# Shaping an antibody interface against a DUF2019 protein

Target, a DUF2019 domain-containing protein from Afipia carboxidovorans: MNALQNMTVEELVQLFSEITAKQGDALRHYKIQQYKKLFAQMMGVANELKSRPGDQRRALMVLYEHPLPKVRLMAAHMTLALAYPAARAVIQNIVDKKEWPFAGDAGMTLDNLDSGFYKPT

Starting antibody Fv: VH: QVQLVESGGGLVQPGGSLRLSCAASGFTFSKFAMSWVRQAPGKGLEWVSAIGAFLGTTYYADSVKGRFTISRDNSKNTLYLQMNSLRAEDTAVYYCAREKGKVGPFTGLDVWGQGTLVTVSS VL: QSALTQPASVSGSPGQSITISCTGTSSDVGNEYSVSWYQQHPGKAPKLMIYGVSKRPSGVSNRFSGSKSGNTASLTISGLQAGDEADYYCSSLSSNELGLVFGTGTKVEIK

In silico complex, binder last:
Amino acid sequence: MNALQNMTVEELVQLFSEITAKQGDALRHYKIQQYKKLFAQMMGVANELKSRPGDQRRALMVLYEHPLPKVRLMAAHMTLALAYPAARAVIQNIVDKKEWPFAGDAGMTLDNLDSGFYKPT
Amino acid sequence: QVQLVESGGGLVQPGGSLRLSCAASGFTFSKFAMSWVRQAPGKGLEWVSAIGAFLGTTYYADSVKGRFTISRDNSKNTLYLQMNSLRAEDTAVYYCAREKGKVGPFTGLDVWGQGTLVTVSS
Amino acid sequence: QSALTQPASVSGSPGQSITISCTGTSSDVGNEYSVSWYQQHPGKAPKLMIYGVSKRPSGVSNRFSGSKSGNTASLTISGLQAGDEADYYCSSLSSNELGLVFGTGTKVEIK
Repeated sequence: MNALQNMTVEELVQLFSEITAKQGDALRHYKIQQYKKLFAQMMGVANELKSRPGDQRRALMVLYEHPLPKVRLMAAHMTLALAYPAARAVIQNIVDKKEWPFAGDAGMTLDNLDSGFYKPT
Repeated sequence: QVQLVESGGGLVQPGGSLRLSCAASGFTFSKFAMSWVRQAPGKGLEWVSAIGAFLGTTYYADSVKGRFTISRDNSKNTLYLQMNSLRAEDTAVYYCAREKGKVGPFTGLDVWGQGTLVTVSS
Repeated sequence: QSALTQPASVSGSPGQSITISCTGTSSDVGNEYSVSWYQQHPGKAPKLMIYGVSKRPSGVSNRFSGSKSGNTASLTISGLQAGDEADYYCSSLSSNELGLVFGTGTKVEIK
């Protein structure tokens, strides 16, 4: 993949979805080193979107309805600072629908948001 | 006009190999995840395989895992399915299909080819 | 992974509404975002009619609507027309989330 700065916002959103889908597979099969690389790639995409005029991370909100819960969870994470009520609702729904194994991480995220331990930026 | 055209089907003996191609036109092929779906004569649809647009992540149905390989060549706007160790139950029309874009894998197949017939018979 | 269960056939008269069910056999019918419906006329490729349980792609008539309740998704065709006579398939994310599963298919007949 060439430099992220040459990609459109829509292409970055698609790439984000593919990275986070693969994160789900890596976690399910305990591929921890692969997961760490994918997490760094995901953050690279999110940071590129953040650096664009108007903070284009908001474009990730289209992934709130993605069939894969890991994709929805990570899109919500990256948009909490921008669209807190909508992003929180996505995380809460993963808990409410018991979408294991990700429901555990989602529940912890909500607890950390409520306690103030997690402050999205 | 958005179009997908499959080719490479034919008659092959059990244990044989065949490579399917799918030519894409009318859209930016490199931006879309793609799938293969098959349909045995008189039967329902069965998803076979998918490949991502940017990471090239591949997915396979259990029935074909280890025997089939999905690939793409973005410079040629072409999707491939290499089928090895073919069995009678692989007999089907094979469709190339495009994932609905902008939201990633498994979001729906919005463009389909007309299919190519693969017959595995001794 | 078992196929999603659909009735073998559903029939109706012109102008009526019909509903096709799609039920998971060993798991939920995906989450609220993963159900799609496809129409297939004889000898033709399938066409996407509904995605995300209830969303219509551009160019699909609003006579087609989708819904989900519990482990059952539904496709409703209102104002039934001769051109609606076809096979219909639902699909959902597989239980392992690494692929798609299709329903068994429903033939819609106009009497």

The site spans a helical face around E11, Q14, L15 and E18, a loop from E65 to L68, and nearby R28. Binder residues carry HC (heavy chain) or LC (light chain) and are numbered sequentially along each chain; unprefixed residues are the target's. All structures and binding outcomes here are computed, not measured. Each design mutates the baseline, the best sequence so far.

## Design 1

Problem: What do HC K102→R in CDR-H3 and LC L98→S in CDR-L3 do to the starting antibody?

Solution: Predicted binding improves, and both mutations enter the baseline. Arginine keeps lysine's salt bridge to E10, though not its packing, while serine gives up leucine's contact with D25. These contacts do not explain the gain.

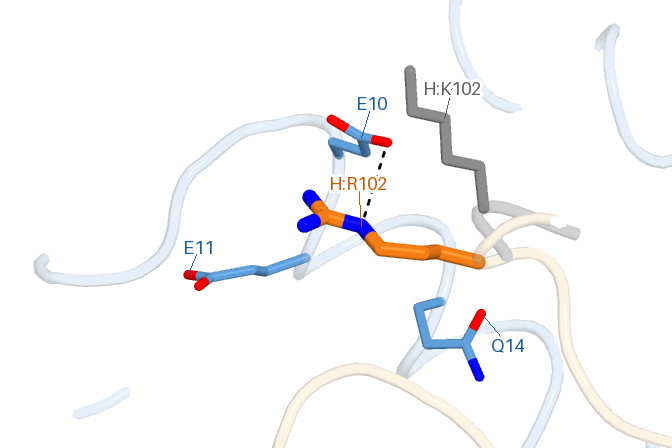
HC K102→R near E10, E11 and Q14, with the old side chain gray, the new orange and target residues blue. Dashes in these pictures mark polar contacts in a single prediction; the text follows the consensus of the predictions, so the two can differ.

## Design 2

Problem: What follows from HC F32→N in CDR-H1 with HC F54→I in CDR-H2?

Solution: Predicted binding is improved, so both are kept. Asparagine grazes Q14, where phenylalanine had no lasting contact. Isoleucine leaves M7 and E11 but packs against Q14, L15 and E18, retaining the backbone hydrogen bond to E18. A compact hydrophobe may suit this helix, although neither mutation is tested alone.

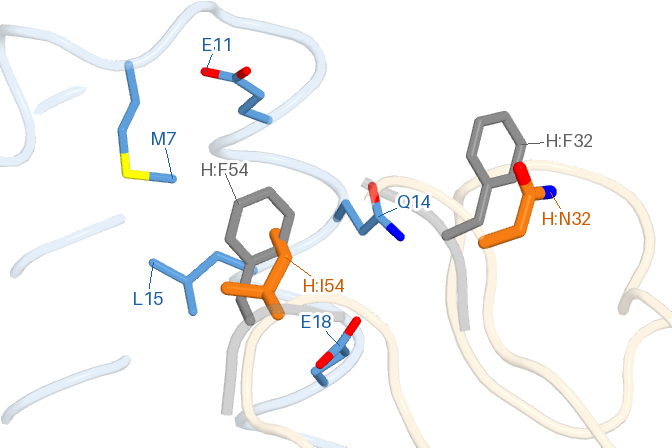
HC F54→I and HC F32→N beside M7, E11, Q14, L15 and E18.

## Design 3

Problem: How does HC G52→H in CDR-H2 fare with LC E97→D in CDR-L3?

Solution: Predicted binding is sharply reduced, and the baseline stands. Histidine presses against E18, which glycine only brushed. The shorter aspartate keeps the R28 salt bridge but loses packing against R28, L68 and P69. The antibody shifts, and HC R102 loses its salt bridge to E10.

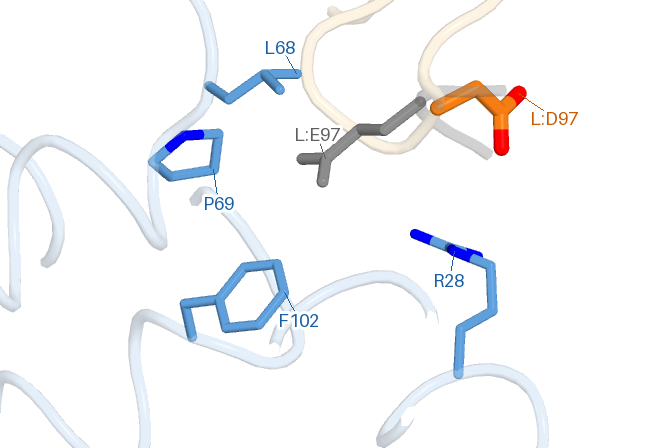
LC E97→D with R28, L68, P69 and F102.

## Design 4

Problem: What about HC L55→F in CDR-H2 with LC E97→R?

Solution: This pair greatly reduces predicted binding and is dropped. Phenylalanine keeps leucine's contacts with L15, E18 and I19 and adds K22 and L38. Arginine pairs with E99 but puts a positive charge beside R28, so repulsion may outweigh the added packing.

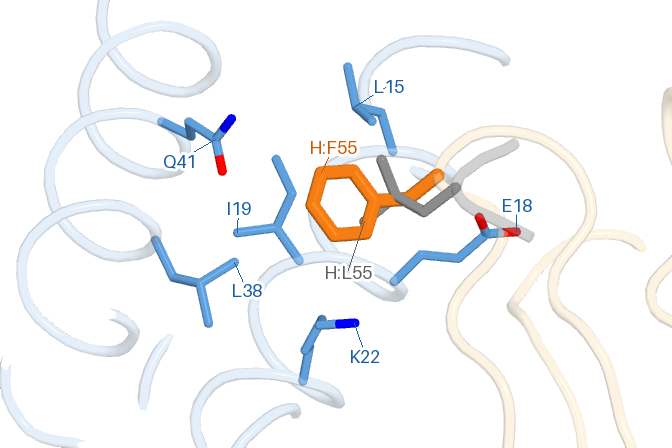
HC L55→F among L15, E18, I19, K22 and L38.

## Design 5

Problem: What happens when HC R102→G and LC E97→G remove both side chains?

Solution: Predicted binding is reduced, and neither is kept. The salt bridges to E10 and R28 disappear. HC G102 makes a backbone hydrogen bond to Q14 and LC G97 skims L68, apparently too little compensation.

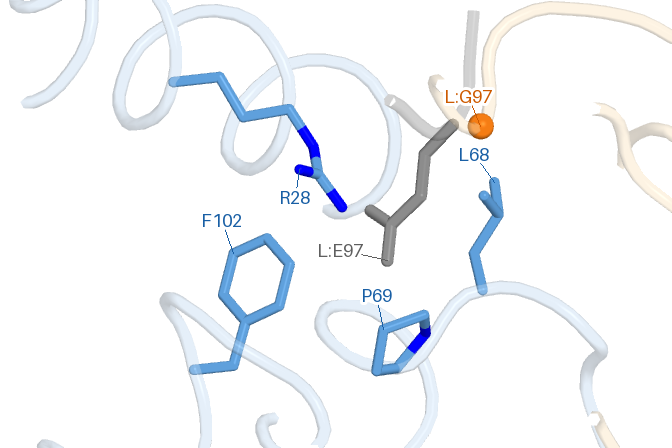
LC E97→G near R28, L68 and P69.

## Design 6

Problem: Where do HC K31→S in CDR-H1 and LC E97→W lead?

Solution: Predicted binding is essentially unchanged, and the baseline stays. Serine preserves the backbone hydrogen bond to Q14 but loses the E11 salt bridge. Tryptophan gives up R28, instead lying against P69, E99 and F102 and hydrogen-bonding to the W100 backbone. Its broad ring may offset the lost charge pairs.

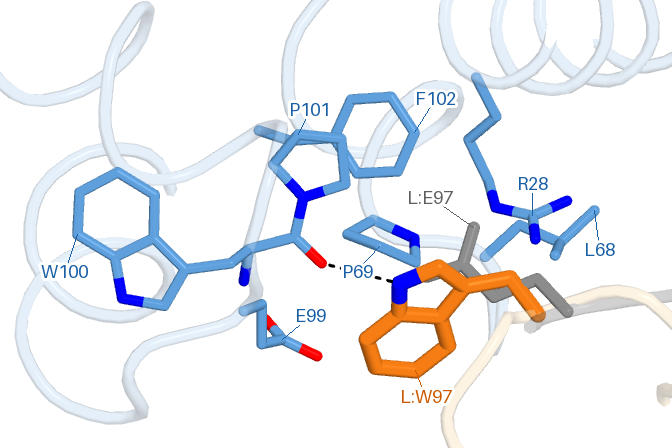
LC E97→W with R28, P69, E99, W100 and F102.

## Design 7

Problem: What is the effect of HC L55→Y with HC R102→T?

Solution: Predicted binding is reduced, so both are discarded. Tyrosine contacts L15, E18 and I19 as leucine did, gaining no partner for its bulk. Threonine replaces the E10 salt bridge with a hydrogen bond and packing. Either could be responsible.

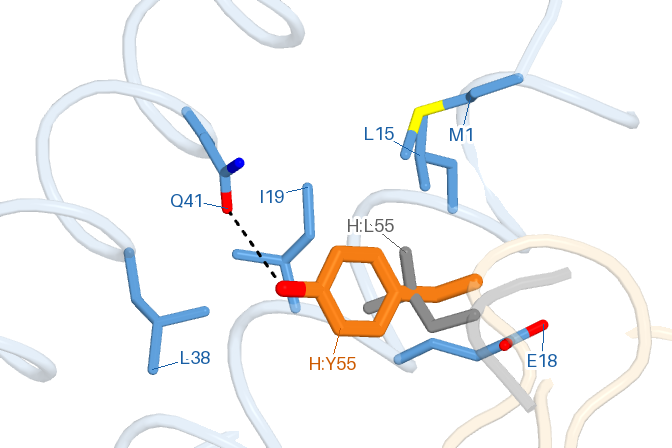
HC L55→Y beside L15, E18 and I19.

## Design 8

Problem: How does CDR-H2 respond to HC G56→R and HC T57→R?

Solution: Predicted binding is strongly reduced, and the baseline remains. The original residues lightly touch E18 and K22, respectively. The variant cannot be placed reliably, so crowding or repulsion from K22 is only conjecture.

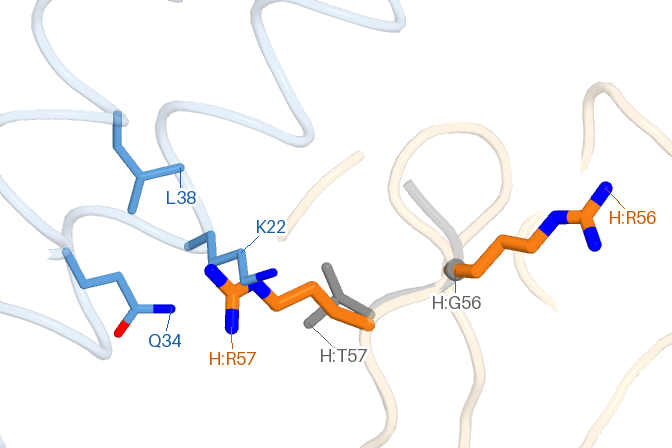
HC G56→R and HC T57→R laid onto the baseline pose, near K22, Q34 and L38.

## Design 9

Problem: What if that loop takes HC A53→Q and HC T57→E?

Solution: The result is greatly reduced predicted binding, and neither carries forward. In the baseline, the alanine backbone hydrogen-bonds to E18. Glutamate might seem a natural partner for K22, but no dependable bound structure emerges to show what either new residue does.

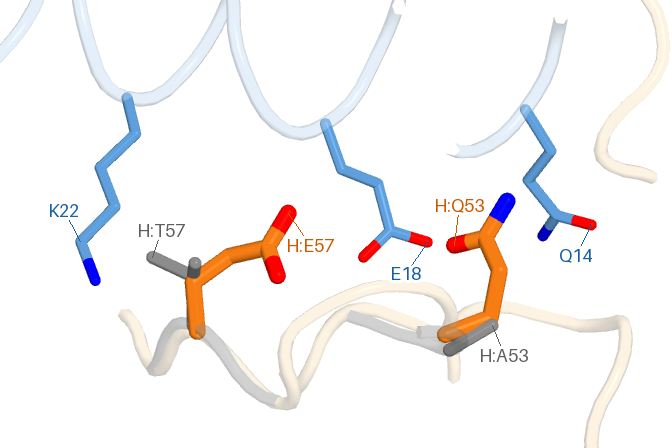
HC A53→Q and HC T57→E laid onto the baseline pose, with Q14, E18 and K22.

## Design 10

Problem: What do LC E32→D and LC Y33→D bring to CDR-L1?

Solution: They leave predicted binding much reduced and are set aside. In the baseline, glutamate hydrogen-bonds to N93 and tyrosine rests against E65 and R72. The variant's placement is uncertain, but swapping a ring for a negative charge near E65 is plausibly costly.

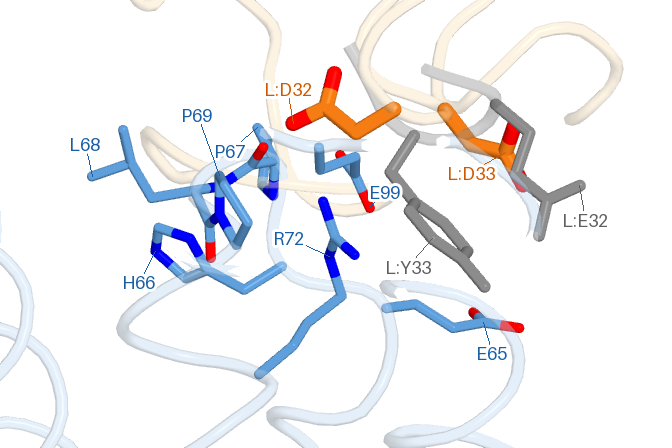
LC E32→D and LC Y33→D laid onto the baseline pose, near E65, P67 and R72.

## Design 11

Problem: How does the reversion HC R102→K combine with LC Y33→V?

Solution: Predicted binding is sharply reduced, and the baseline holds. Lysine now only grazes E10 and Q14. Valine brushes P67 without replacing tyrosine's packing against E65 and R72, perhaps because it is too short. LC E32 also loses its hydrogen bond to N93.

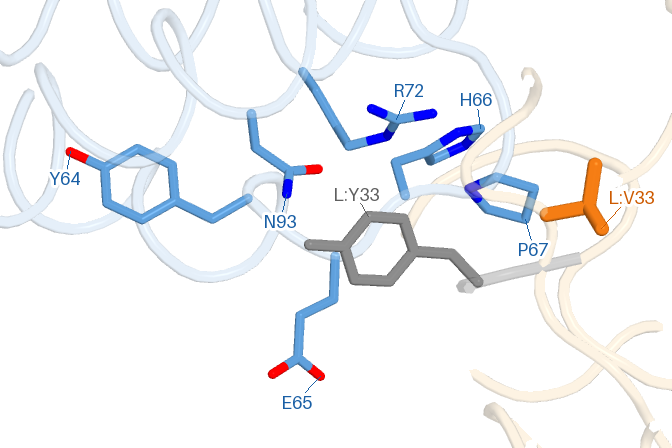
LC Y33→V with E65, P67, R72 and N93.

## Design 12

Problem: What comes of HC K31→T with HC L55→A?

Solution: A large reduction in predicted binding rules the pair out. Threonine loses the E11 salt bridge and the backbone hydrogen bond to Q14. Alanine still holds E18 but cannot reach L15 or I19, probably leaving that hydrophobic patch poorly covered.

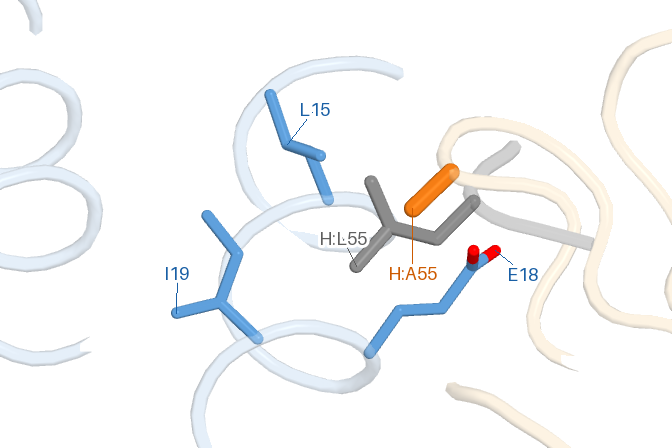
HC L55→A facing L15, E18 and I19.

## Design 13

Problem: How do LC Y33→R and LC E97→D perform together?

Solution: Predicted binding is reduced, and neither is adopted. Arginine loses the packing against E65 and R72 and sits near the like-charged R28. Aspartate this time keeps glutamate's salt bridge and packing, which suggests arginine is the greater liability.

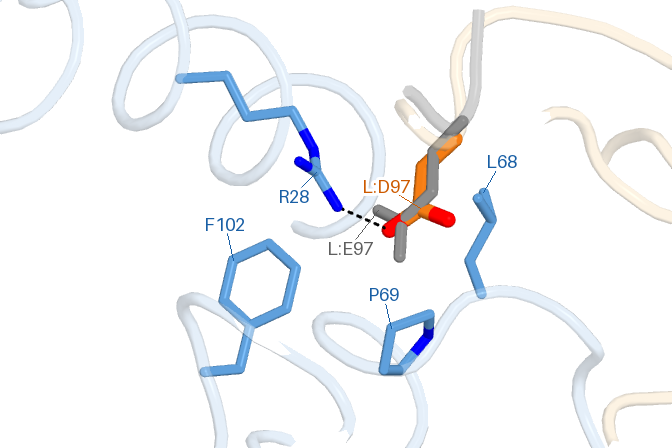
LC E97→D beside R28, L68 and P69.

## Design 14

Problem: What happens with adjacent prolines in CDR-H3, HC R102→P and HC V103→P?

Solution: Predicted binding is about the same, so the baseline is retained. HC P102 exchanges the E10 salt bridge for contact with V62. HC P103 loses valine's backbone hydrogen bonds to S17 and H66, and its packing moves from L63 and H66 to E65 and H66. Gains and losses appear to balance.

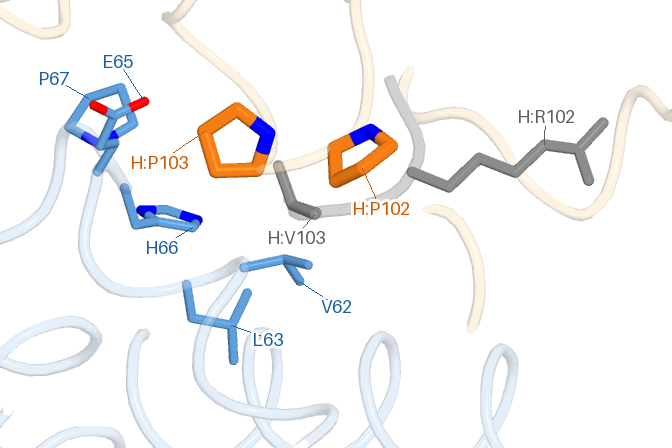
HC R102→P and HC V103→P near V62, E65 and H66, with the old binder laid onto the new pose.

## Design 15

Problem: What if HC V103→P is paired with HC G52→L?

Solution: Predicted binding improves, making this the baseline. Leucine packs against E18, and proline again meets E65 and H66. HC F106 and LC Y33 gain contact with P67, although HC T107 loosens from it and HC R102 loses its E10 salt bridge. Nonpolar packing may be better overall, but histidine also reached E18 in design 3, so filling that space is no guarantee.

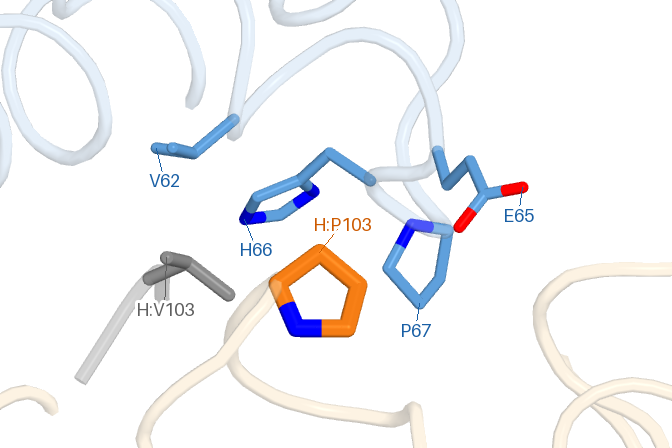
HC V103→P near E65, H66 and P67, with the old binder laid onto the new pose.

## Design 16

Problem: How does CDR-H3 take HC G104→V and HC T107→W?

Solution: Predicted binding is greatly reduced, and both are dropped. Light touches become firm packing, valine against H66 and P67 and tryptophan against E65 and P67. However, HC P103 moves from E65 and H66 to V13 and Q14, and HC F106 loses L68. The added bulk seems to displace its neighbors.

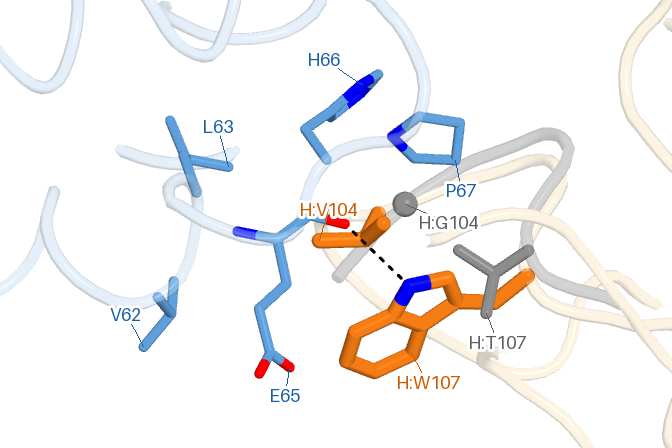
HC G104→V and HC T107→W with E65, H66 and P67.

## Design 17

Problem: What results from LC N31→D in CDR-L1 with LC E97→G?

Solution: Predicted binding is strongly reduced, leaving the baseline in place. Asparagine's hydrogen bond to the P67 backbone disappears, presumably because aspartate lacks the amide donor. Glycine gives up R28 and P69 and only skims D25 and H29. The antibody shifts, and LC Y33 loses E65.

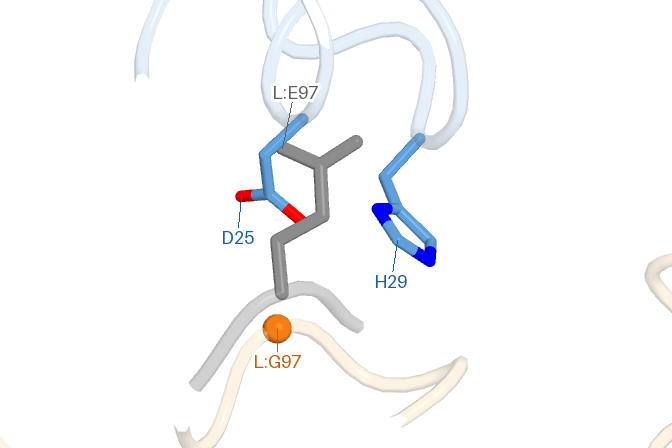
LC E97→G near D25 and H29, with the old binder laid onto the new pose.

## What the target favors

Design 15 is the best overall, with predicted binding greatly improved over the start. It carries HC F32→N, HC G52→L, HC F54→I, HC K102→R, HC V103→P and LC L98→S.

Final sequence: VH: QVQLVESGGGLVQPGGSLRLSCAASGFTFSKNAMSWVRQAPGKGLEWVSAILAILGTTYYADSVKGRFTISRDNSKNTLYLQMNSLRAEDTAVYYCAREKGRPGPFTGLDVWGQGTLVTVSS VL: QSALTQPASVSGSPGQSITISCTGTSSDVGNEYSVSWYQQHPGKAPKLMIYGVSKRPSGVSNRFSGSKSGNTASLTISGLQAGDEADYYCSSLSSNESGLVFGTGTKVEIK

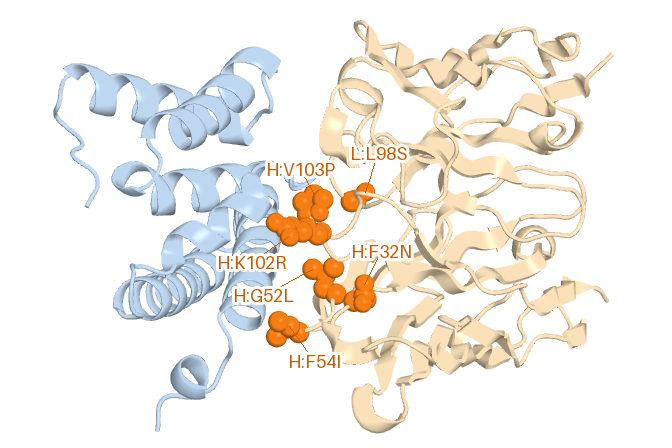
The final complex, with the target pale blue, the binder pale orange and side chains that differ from the start as orange spheres.

Because mutations came in pairs, preferences at single positions are inferences. On the helix, the predictions favor aliphatic side chains at HC 52, HC 54 and HC 55, covering L15, E18 and I19 while the CDR-H2 backbone hydrogen-bonds to E18. HC K31 supplies a positive charge for the acidic E10 and E11 patch.

Around the target loop, they favor proline at HC 103, rings at HC 106 and LC 33, and a hydrogen-bond donor at LC 31, with LC K55 pairing with E65. Glutamate at LC 97 suits R28, although tryptophan appears tolerable through different contacts.

The predictions disfavor positive charge near R28, replacing LC Y33, exchanging HC L55 for alanine or a ring, and enlarging HC G104 and HC T107 together. They also disfavor, for less certain reasons, the pairs that put a charge at HC 57.